Scientist: The target is a predicted nuclease of the RNase H fold, HicB family, from Acidaminococcaceae.

Its sequence, possibly a single domain, is: MKDINFYMNLDYPYEITPEEDSGYHAEIPLLPGCIAHGETEEEALQYLNVAKCEWISGMLERHIPIPQPPYKVISVSHNWKRTGR

The starting design, a 69-residue minibinder, is: SEAERRRRRLRREMEEAIEEAELRNRRKRDRLKRLERALLRWVEERGADEVQYELILRVFLALVRLIAR

In silico complex, binder last:
């Protein structure tokens, strides 16, 4: 069974935008209602990670399927391994 | 006297720290109000079923604990 650590390590696309008054709005569109606000972009992202954890934990407790982000294509992995580093 | 000067300096520095703490607390309350407004606007614009309502409240309360520290 996928746990909280599995989802927290997925690369969910997120958006951070300045607000008209002050600060920054942050959200994860694939997770409806997973939003946060911070005074800086870094703070907004940090708070968004907290929001993500709570959002996912709530869905896991209710046994509701959680959307996953698009799968990334890995097109250069064999090249970087060629040096043996 | 030197003791009197130290006492005045200490009081001034303590008063400045109190003022900074009060400003930080006002900022915290304002941030929580903005968060509340953003979450409520999201719900009003898109609607929320019972599960989404509970998740949004859960997120808000977690951020309250973080911001209010």
């Amino acid at each position: 069974m996928k746990d909280i650590n599995f989802y927290m390590n997925l690369d969910y696309p997120y958006e951070i935008t300045p607000e008209e008054d002050s600060g920054y709005h942050a959200e994860i569109p694939l997770l409806p209602g997973c939003i946060a606000h911070g005074e800086t972009e870094e703070e907004a992202l940090q708070y968004l990670n907290v929001a993500k954890c709570e959002w996912i934990s709530g869905m896991l407790e209710r046994h509701i399927p959680i959307p996953q982000p698009p799968y990334k294509v890995i097109s250069v992995s064999h090249n970087w391994k060629r040096t043996g580093r | 006297s030197e003791a009197e000067r130290r006492r005045r300096r200490l009081r001034r520095e303590m008063e400045e720290a109190i003022e900074e703490a009060e400003l930080r607390n006002r900022r915290k309350r304002d941030r929580l109000k903005r968060l509340e407004r953003a979450l409520l606007r999201w719900v009003e614009e898109r609607g929320a079923d019972e599960v989404q309502y509970e998740l949004i409240l859960r997120v808000f309360l977690a951020l309250v604990r973080l911001i209010a520290r």

How does it sit on the target?

Colleague: The structures and binding changes here are all computed by a model, and none is measured. The binder uses its second and third helices. On helix 2, L35, L39 and W42 rest against target A36, I35 and the P32–G33 loop, respectively, while R31 pairs with target E43.

On helix 3, L55 and V59 meet target W55, and L63, L66 and I67 gather around target Y47. Binder R58 forms salt bridges with target E54 and E61, and the binder's own E54 pairs with target R62. Each trial is compared with the template, meaning the best design so far.

Scientist: True or false: L39R strengthens predicted binding to the target.

Colleague: False; predicted binding gets much weaker. Binder L39 lies against I35 on a target strand. The variant has no reliable placement, so I can only infer that a charged side chain suits this hydrophobic contact poorly.

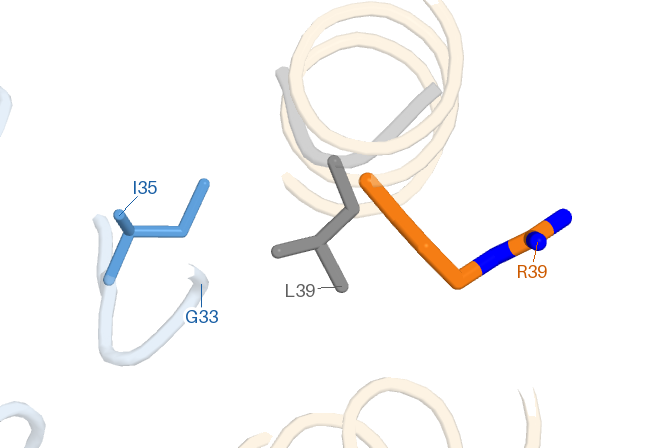
L39R overlaid on the template's pose near target G33 and I35, with the old side chain gray, the new one orange and target residues blue. Here and below, any dashes link polar atoms that lie close in one sampled model; the text goes by what most predictions agree on, which may be fewer bonds.

Scientist: Does V59I bring about stronger predicted binding than the template's?

Colleague: Yes, much stronger binding is predicted. In the middle of helix 3, both side chains touch target A51 and W55. Isoleucine keeps valine's branch near the backbone and adds a carbon, so it probably fills the same space more snugly. V59I enters the template.

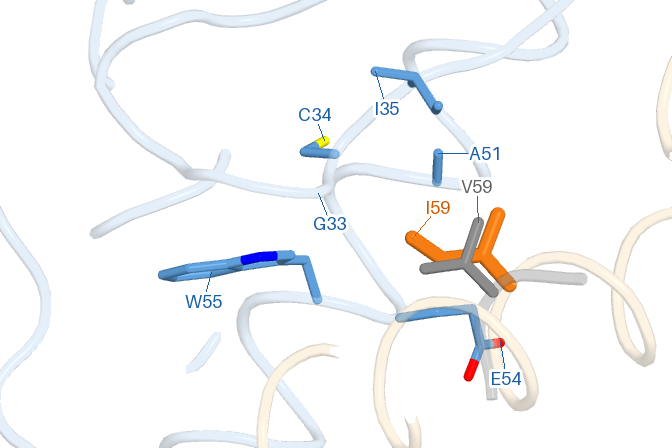
V59I among target G33, C34, I35, A51, E54 and W55.

Scientist: Will L55P+L66W+I67M let the binder engage the target more strongly?

Colleague: No, far less strongly, by the prediction. In the template, L55 covers target W55, G58 and M59, while binder L66 and I67 touch target Y47. The variant's contacts are uncertain. Proline may disrupt helix 3 and tryptophan may crowd the interface, but their effects can't be separated.

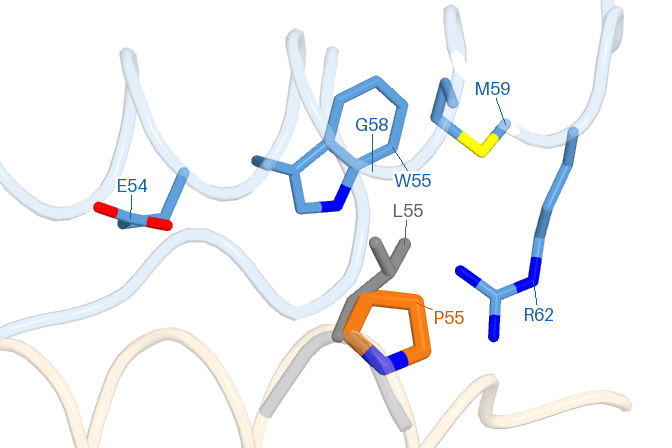
L55P superimposed on the template's pose beside target W55, G58 and M59.

Scientist: True or false: the A38L+L39R variant would outperform the template in binding.

Colleague: False, it is expected to underperform badly. Binder A38 only grazes target H25, I35 and H37, and its neighbour L39 supplies the packing on target I35. No dependable arrangement emerges. Since L39R is harmful alone in the starting design, this says little about A38L.

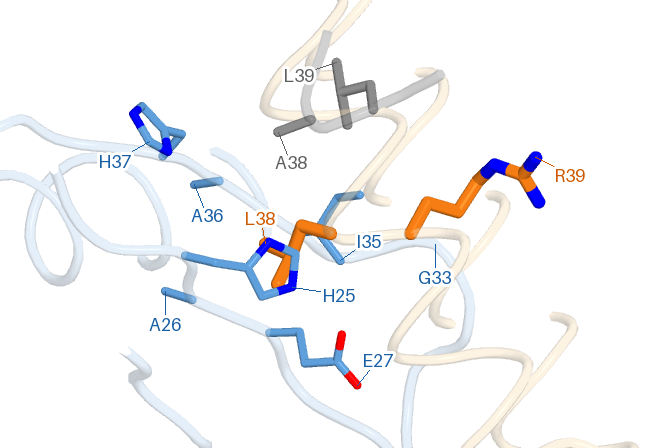
A38L+L39R laid onto the template's pose near target H25, I35 and H37.

Scientist: Is the interaction likely to be reinforced by R41Y+R58M+I59K?

Colleague: No, it is predicted to be severely undermined. The substitutions remove the charges that pair binder R41 with target E19 and binder R58 with target E54 and E61. They also put lysine where isoleucine meets target A51 and W55. Lost salt bridges and a buried charge are plausible causes, though there is no trustworthy structure to check.

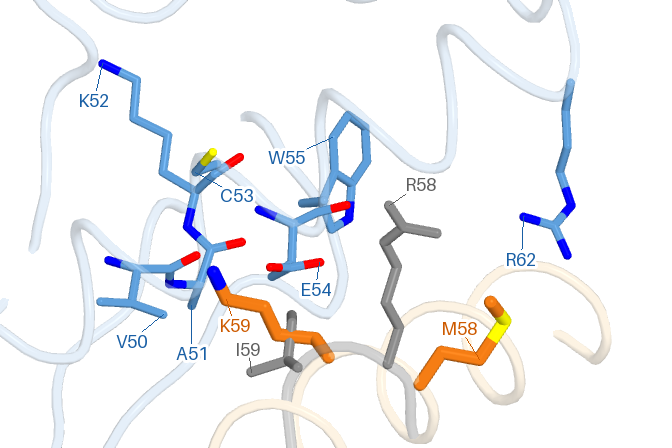
R58M+I59K overlaid on the template's pose near target A51, E54 and W55.

Scientist: Would I59L make the binder better?

Colleague: Probably not; it looks far worse in the model, which cannot place it with confidence. Leucine is as large as isoleucine but branches farther from the backbone. That suggests the space beside target A51 and W55 selects for shape as well as hydrophobicity.

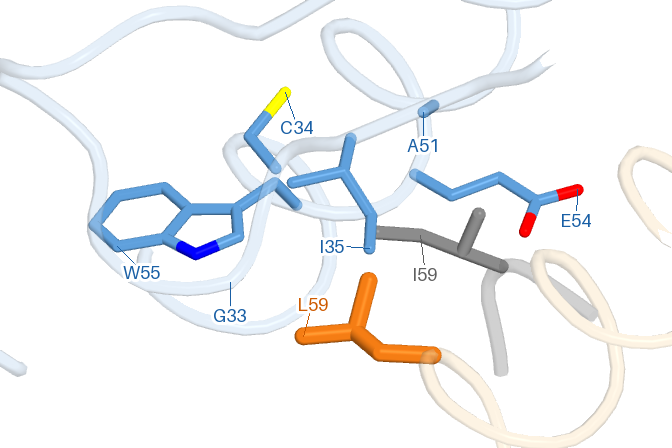
I59L beside target I35, A51 and W55.

Scientist: True or false: A38S+R58H+L66Q strengthens predicted binding.

Colleague: False; predicted binding is essentially unchanged, and the template stays. Binder S38 gains hydrogen bonds to target E19 and H25, which alanine's side chain cannot make. Binder H58 loses arginine's salt bridges, and Q66 keeps leucine's contacts with target Y47 and V50. Gains and losses may cancel.

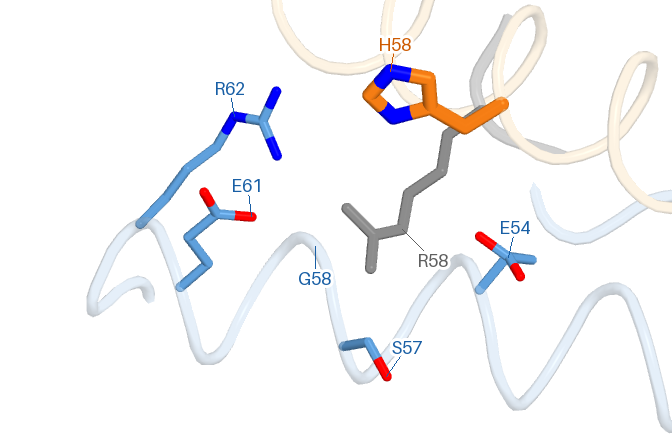
R58H near target E54, E61 and R62.

Scientist: Does L39R, now alongside I59, give stronger binding than the template's?

Colleague: No, modelled binding weakens. Arginine only brushes target I35, where leucine sits firmly. Elsewhere, binder R34 gains contact with target H37, but binder R58 loses its hydrogen bond to the target E54 backbone. Again, position 39 seems to need hydrophobic packing.

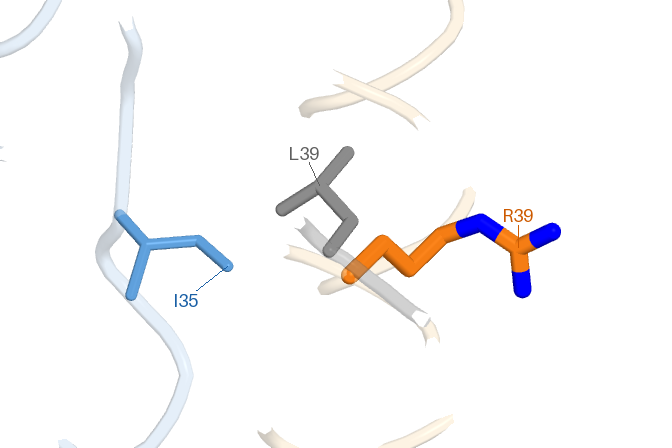
L39R next to target I35.

Scientist: Will V51I+I59V+L66H let the binder hold the target more strongly?

Colleague: No, much less strongly, as computed. Binder position 51 still touches target I64, and position 66 still touches target Y47 and V50. Valine at 59 keeps target A51 but loses W55. Undoing the earlier gain is the likeliest cause, though the other substitutions may contribute.

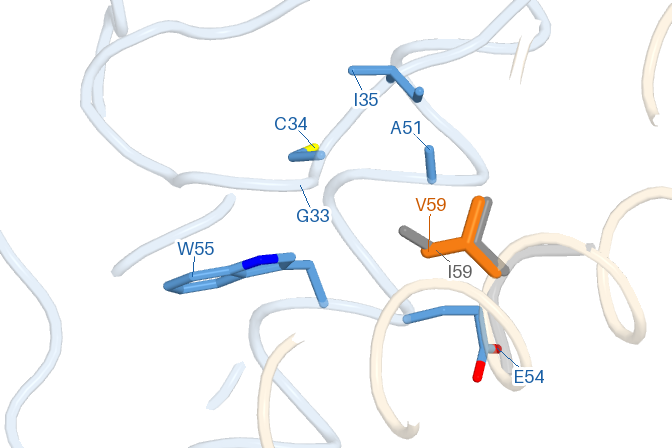
I59V facing target A51 and W55.

Scientist: True or false: R34N+R58S+L63I would outperform the template in binding.

Colleague: False, it is predicted to fall far short. Binder N34 settles against target H37, which arginine only skims, and I63 keeps leucine's contacts with target Y47 and V50. Binder S58 hydrogen-bonds to target E54 but gives up arginine's salt bridges and packing. That loss may matter, but the trial doesn't isolate it.

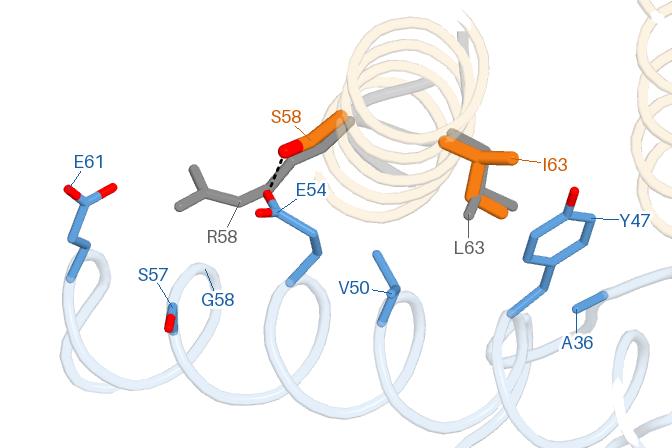
R58S+L63I with target Y47, V50, E54 and E61.

Scientist: Is L63I alone likely to reinforce the interaction?

Colleague: No, it is expected to undermine it. Isoleucine keeps target Y47 but loses V50, and binder R58 loses its packing on target E54 and S57, along with its backbone hydrogen bond. Branching near the backbone, useful at 59, may seat helix 3 less well at 63.

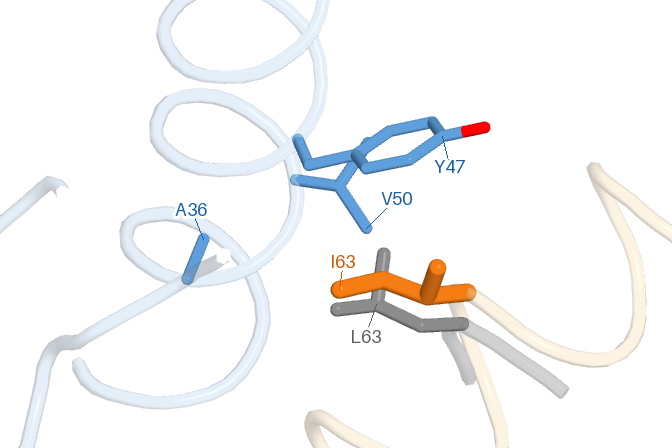
L63I near target A36, Y47 and V50.

Scientist: Would R34Q+R58N+L66I make the binder better?

Colleague: Probably not; the prediction looks much worse. Binder Q34 gains a hydrogen bond to target S22, and I66 retains target Y47 and V50. Binder N58, short and neutral, scarcely reaches target E54. Its lost salt bridges are a suspect, although the H58 variant loses them too and ties, so the accompanying substitutions may matter.

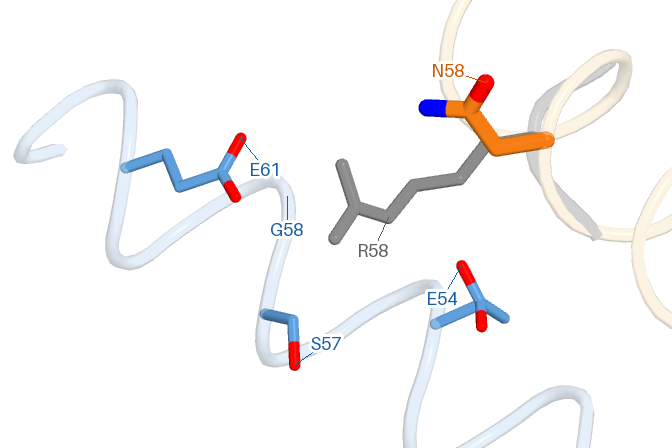
R58N beside target E54, S57, G58 and E61.

Scientist: True or false: A38K+W42H+L55T strengthens predicted binding.

Colleague: False; predicted binding gets weaker. Binder K38 gains a salt bridge to target E19, and H42 keeps tryptophan's partners while hydrogen-bonding to the target G33 backbone. However, binder T55 loses target G58, and binder R58 loses part of its hold on the same target helix. The new polar contacts apparently don't make up for the reduced hydrophobic bulk.

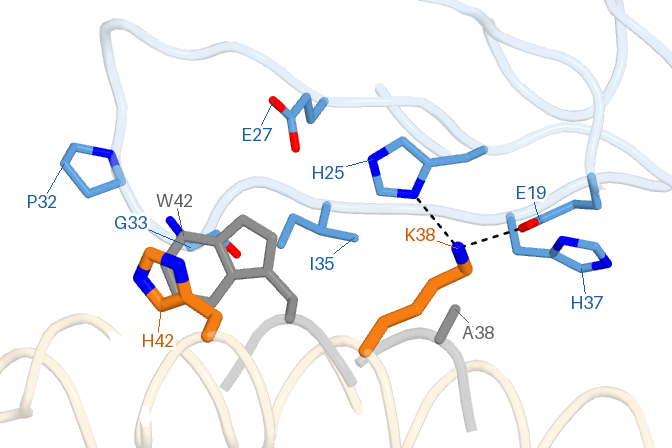
A38K+W42H near target E19, H25, P32, G33 and I35.

Scientist: Does W42D bring about stronger binding than the template's?

Colleague: No, computed binding weakens sharply. Aspartate hydrogen-bonds to the target G33 backbone but gives up tryptophan's packing across target P32, G33 and I35. A broad ring covering this patch seems worth more than a hydrogen bond.

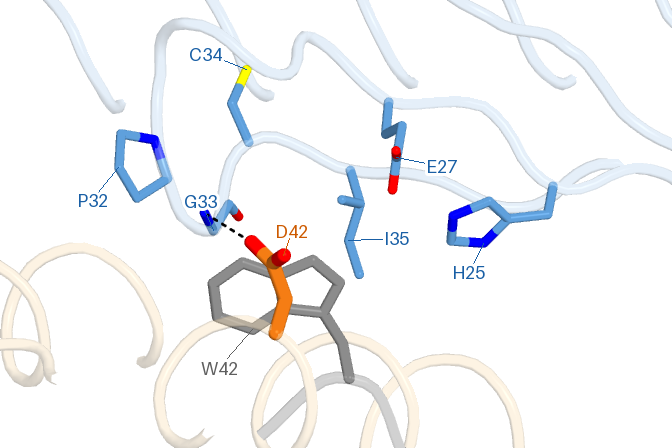
W42D beside target P32, G33 and I35.

Scientist: Will R41K+L55F+I59V let the binder engage more strongly?

Colleague: No, far less strongly in the model, with no reliable placement. Lysine keeps the charge that pairs with target E19, but phenylalanine may be too bulky for leucine's place beside target W55. Valine is already the poorer choice at 59. How much each contributes is unclear.

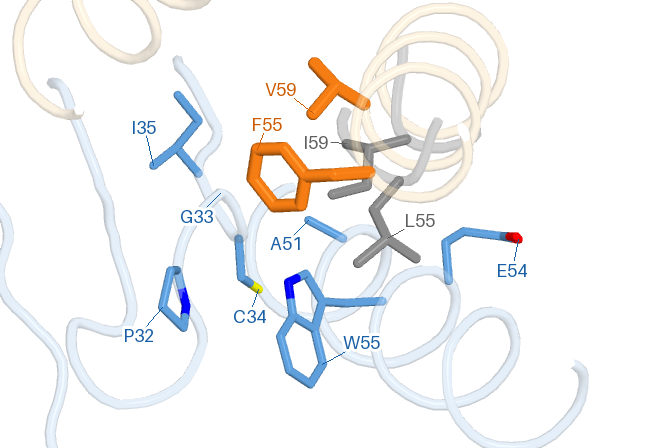
L55F+I59V superimposed on the template's pose near target A51, E54 and W55.

Scientist: True or false: the L23I+L66V variant would outperform the template in binding.

Colleague: True, it is predicted to outperform it, and both substitutions join the template. Binder position 23 lies in a loop with no lasting target contact before or after. Binder V66 touches target Y47 and V50 just as leucine does, and binder R34 gains packing on target H37. These contacts don't clearly explain the gain or show which substitution earns it.

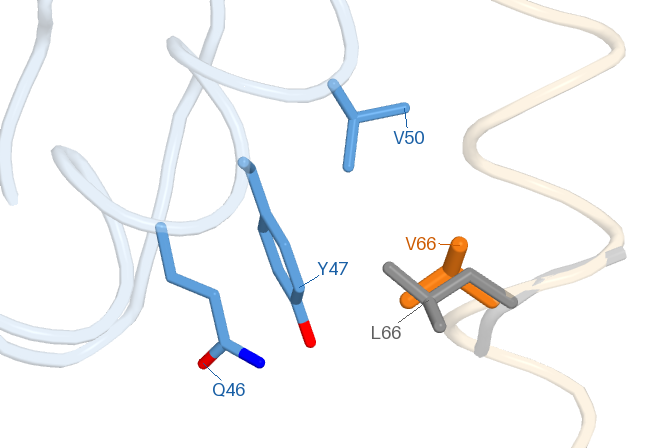
L66V near target Q46, Y47 and V50.

Scientist: Is the interaction likely to be reinforced by D30R+R31K+I56Q?

Colleague: Yes, it is predicted to be reinforced, and all three are kept. On helix 2, R30 replaces an aspartate that has no steady contact and forms a salt bridge with target E39. Binder K31 keeps the bridge to target E43, without arginine's hydrogen bond to target Y47. On helix 3, Q56 trades packing on target G33 for a hydrogen bond to its backbone.

Binder R34 also pairs with target D21, and binder Q52 bonds to the target P32 backbone, although binder I59 loses target W55 and binder R46 loses target E27. Better charge matching and backbone bonding plausibly help, but the credit belongs to the set.

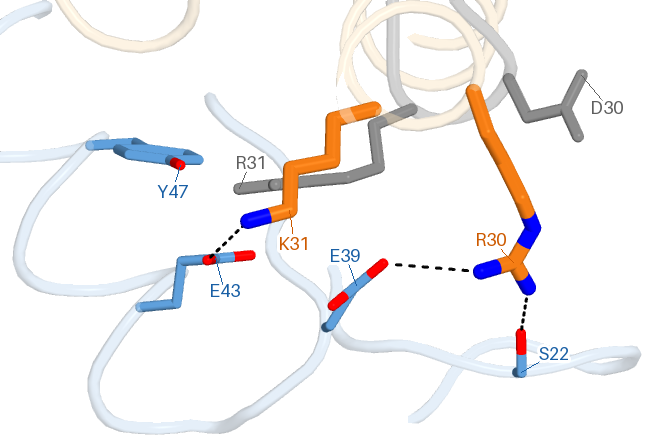
D30R+R31K with target S22, E39, E43 and Y47.

Scientist: Which design is best overall?

Colleague: The one carrying L23I+D30R+R31K+I56Q+V59I+L66V, predicted to bind far better than the start, with a confidently modelled interface.

Its sequence is: SEAERRRRRLRREMEEAIEEAEIRNRRKRRKLKRLERALLRWVEERGADEVQYELQLRIFLALVRVIAR

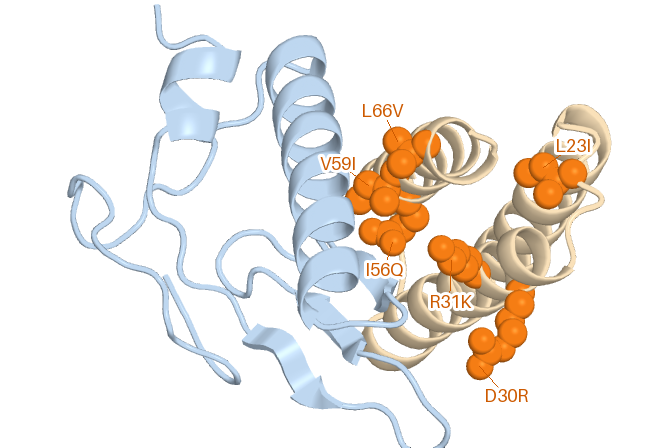
The final complex, with the target pale blue, the binder pale orange and side chains that differ from the start as orange spheres.

Scientist: So what does this target want from a binder?

Colleague: The predictions favor a closely fitted hydrophobic centre. Single substitutions give the clearest evidence: isoleucine at binder 59 against target A51, leucine at 63 against target Y47 and V50, leucine at 39 on target I35, and tryptophan at 42 over the target P32–G33 loop. Binder L55 and V66 are supported only by combined substitutions.

Around that centre, they favor positive side chains facing the target's acidic residues, at binder 30, 31, 34, 41 and 58, and glutamines at 52 and 56 bonding to the target loop's backbone, though none of these is isolated. They argue against arginine at 39, aspartate at 42 and probably proline within helix 3. Even similar hydrophobic side chains call for care, since leucine at 59 and isoleucine at 63 both weaken predicted binding.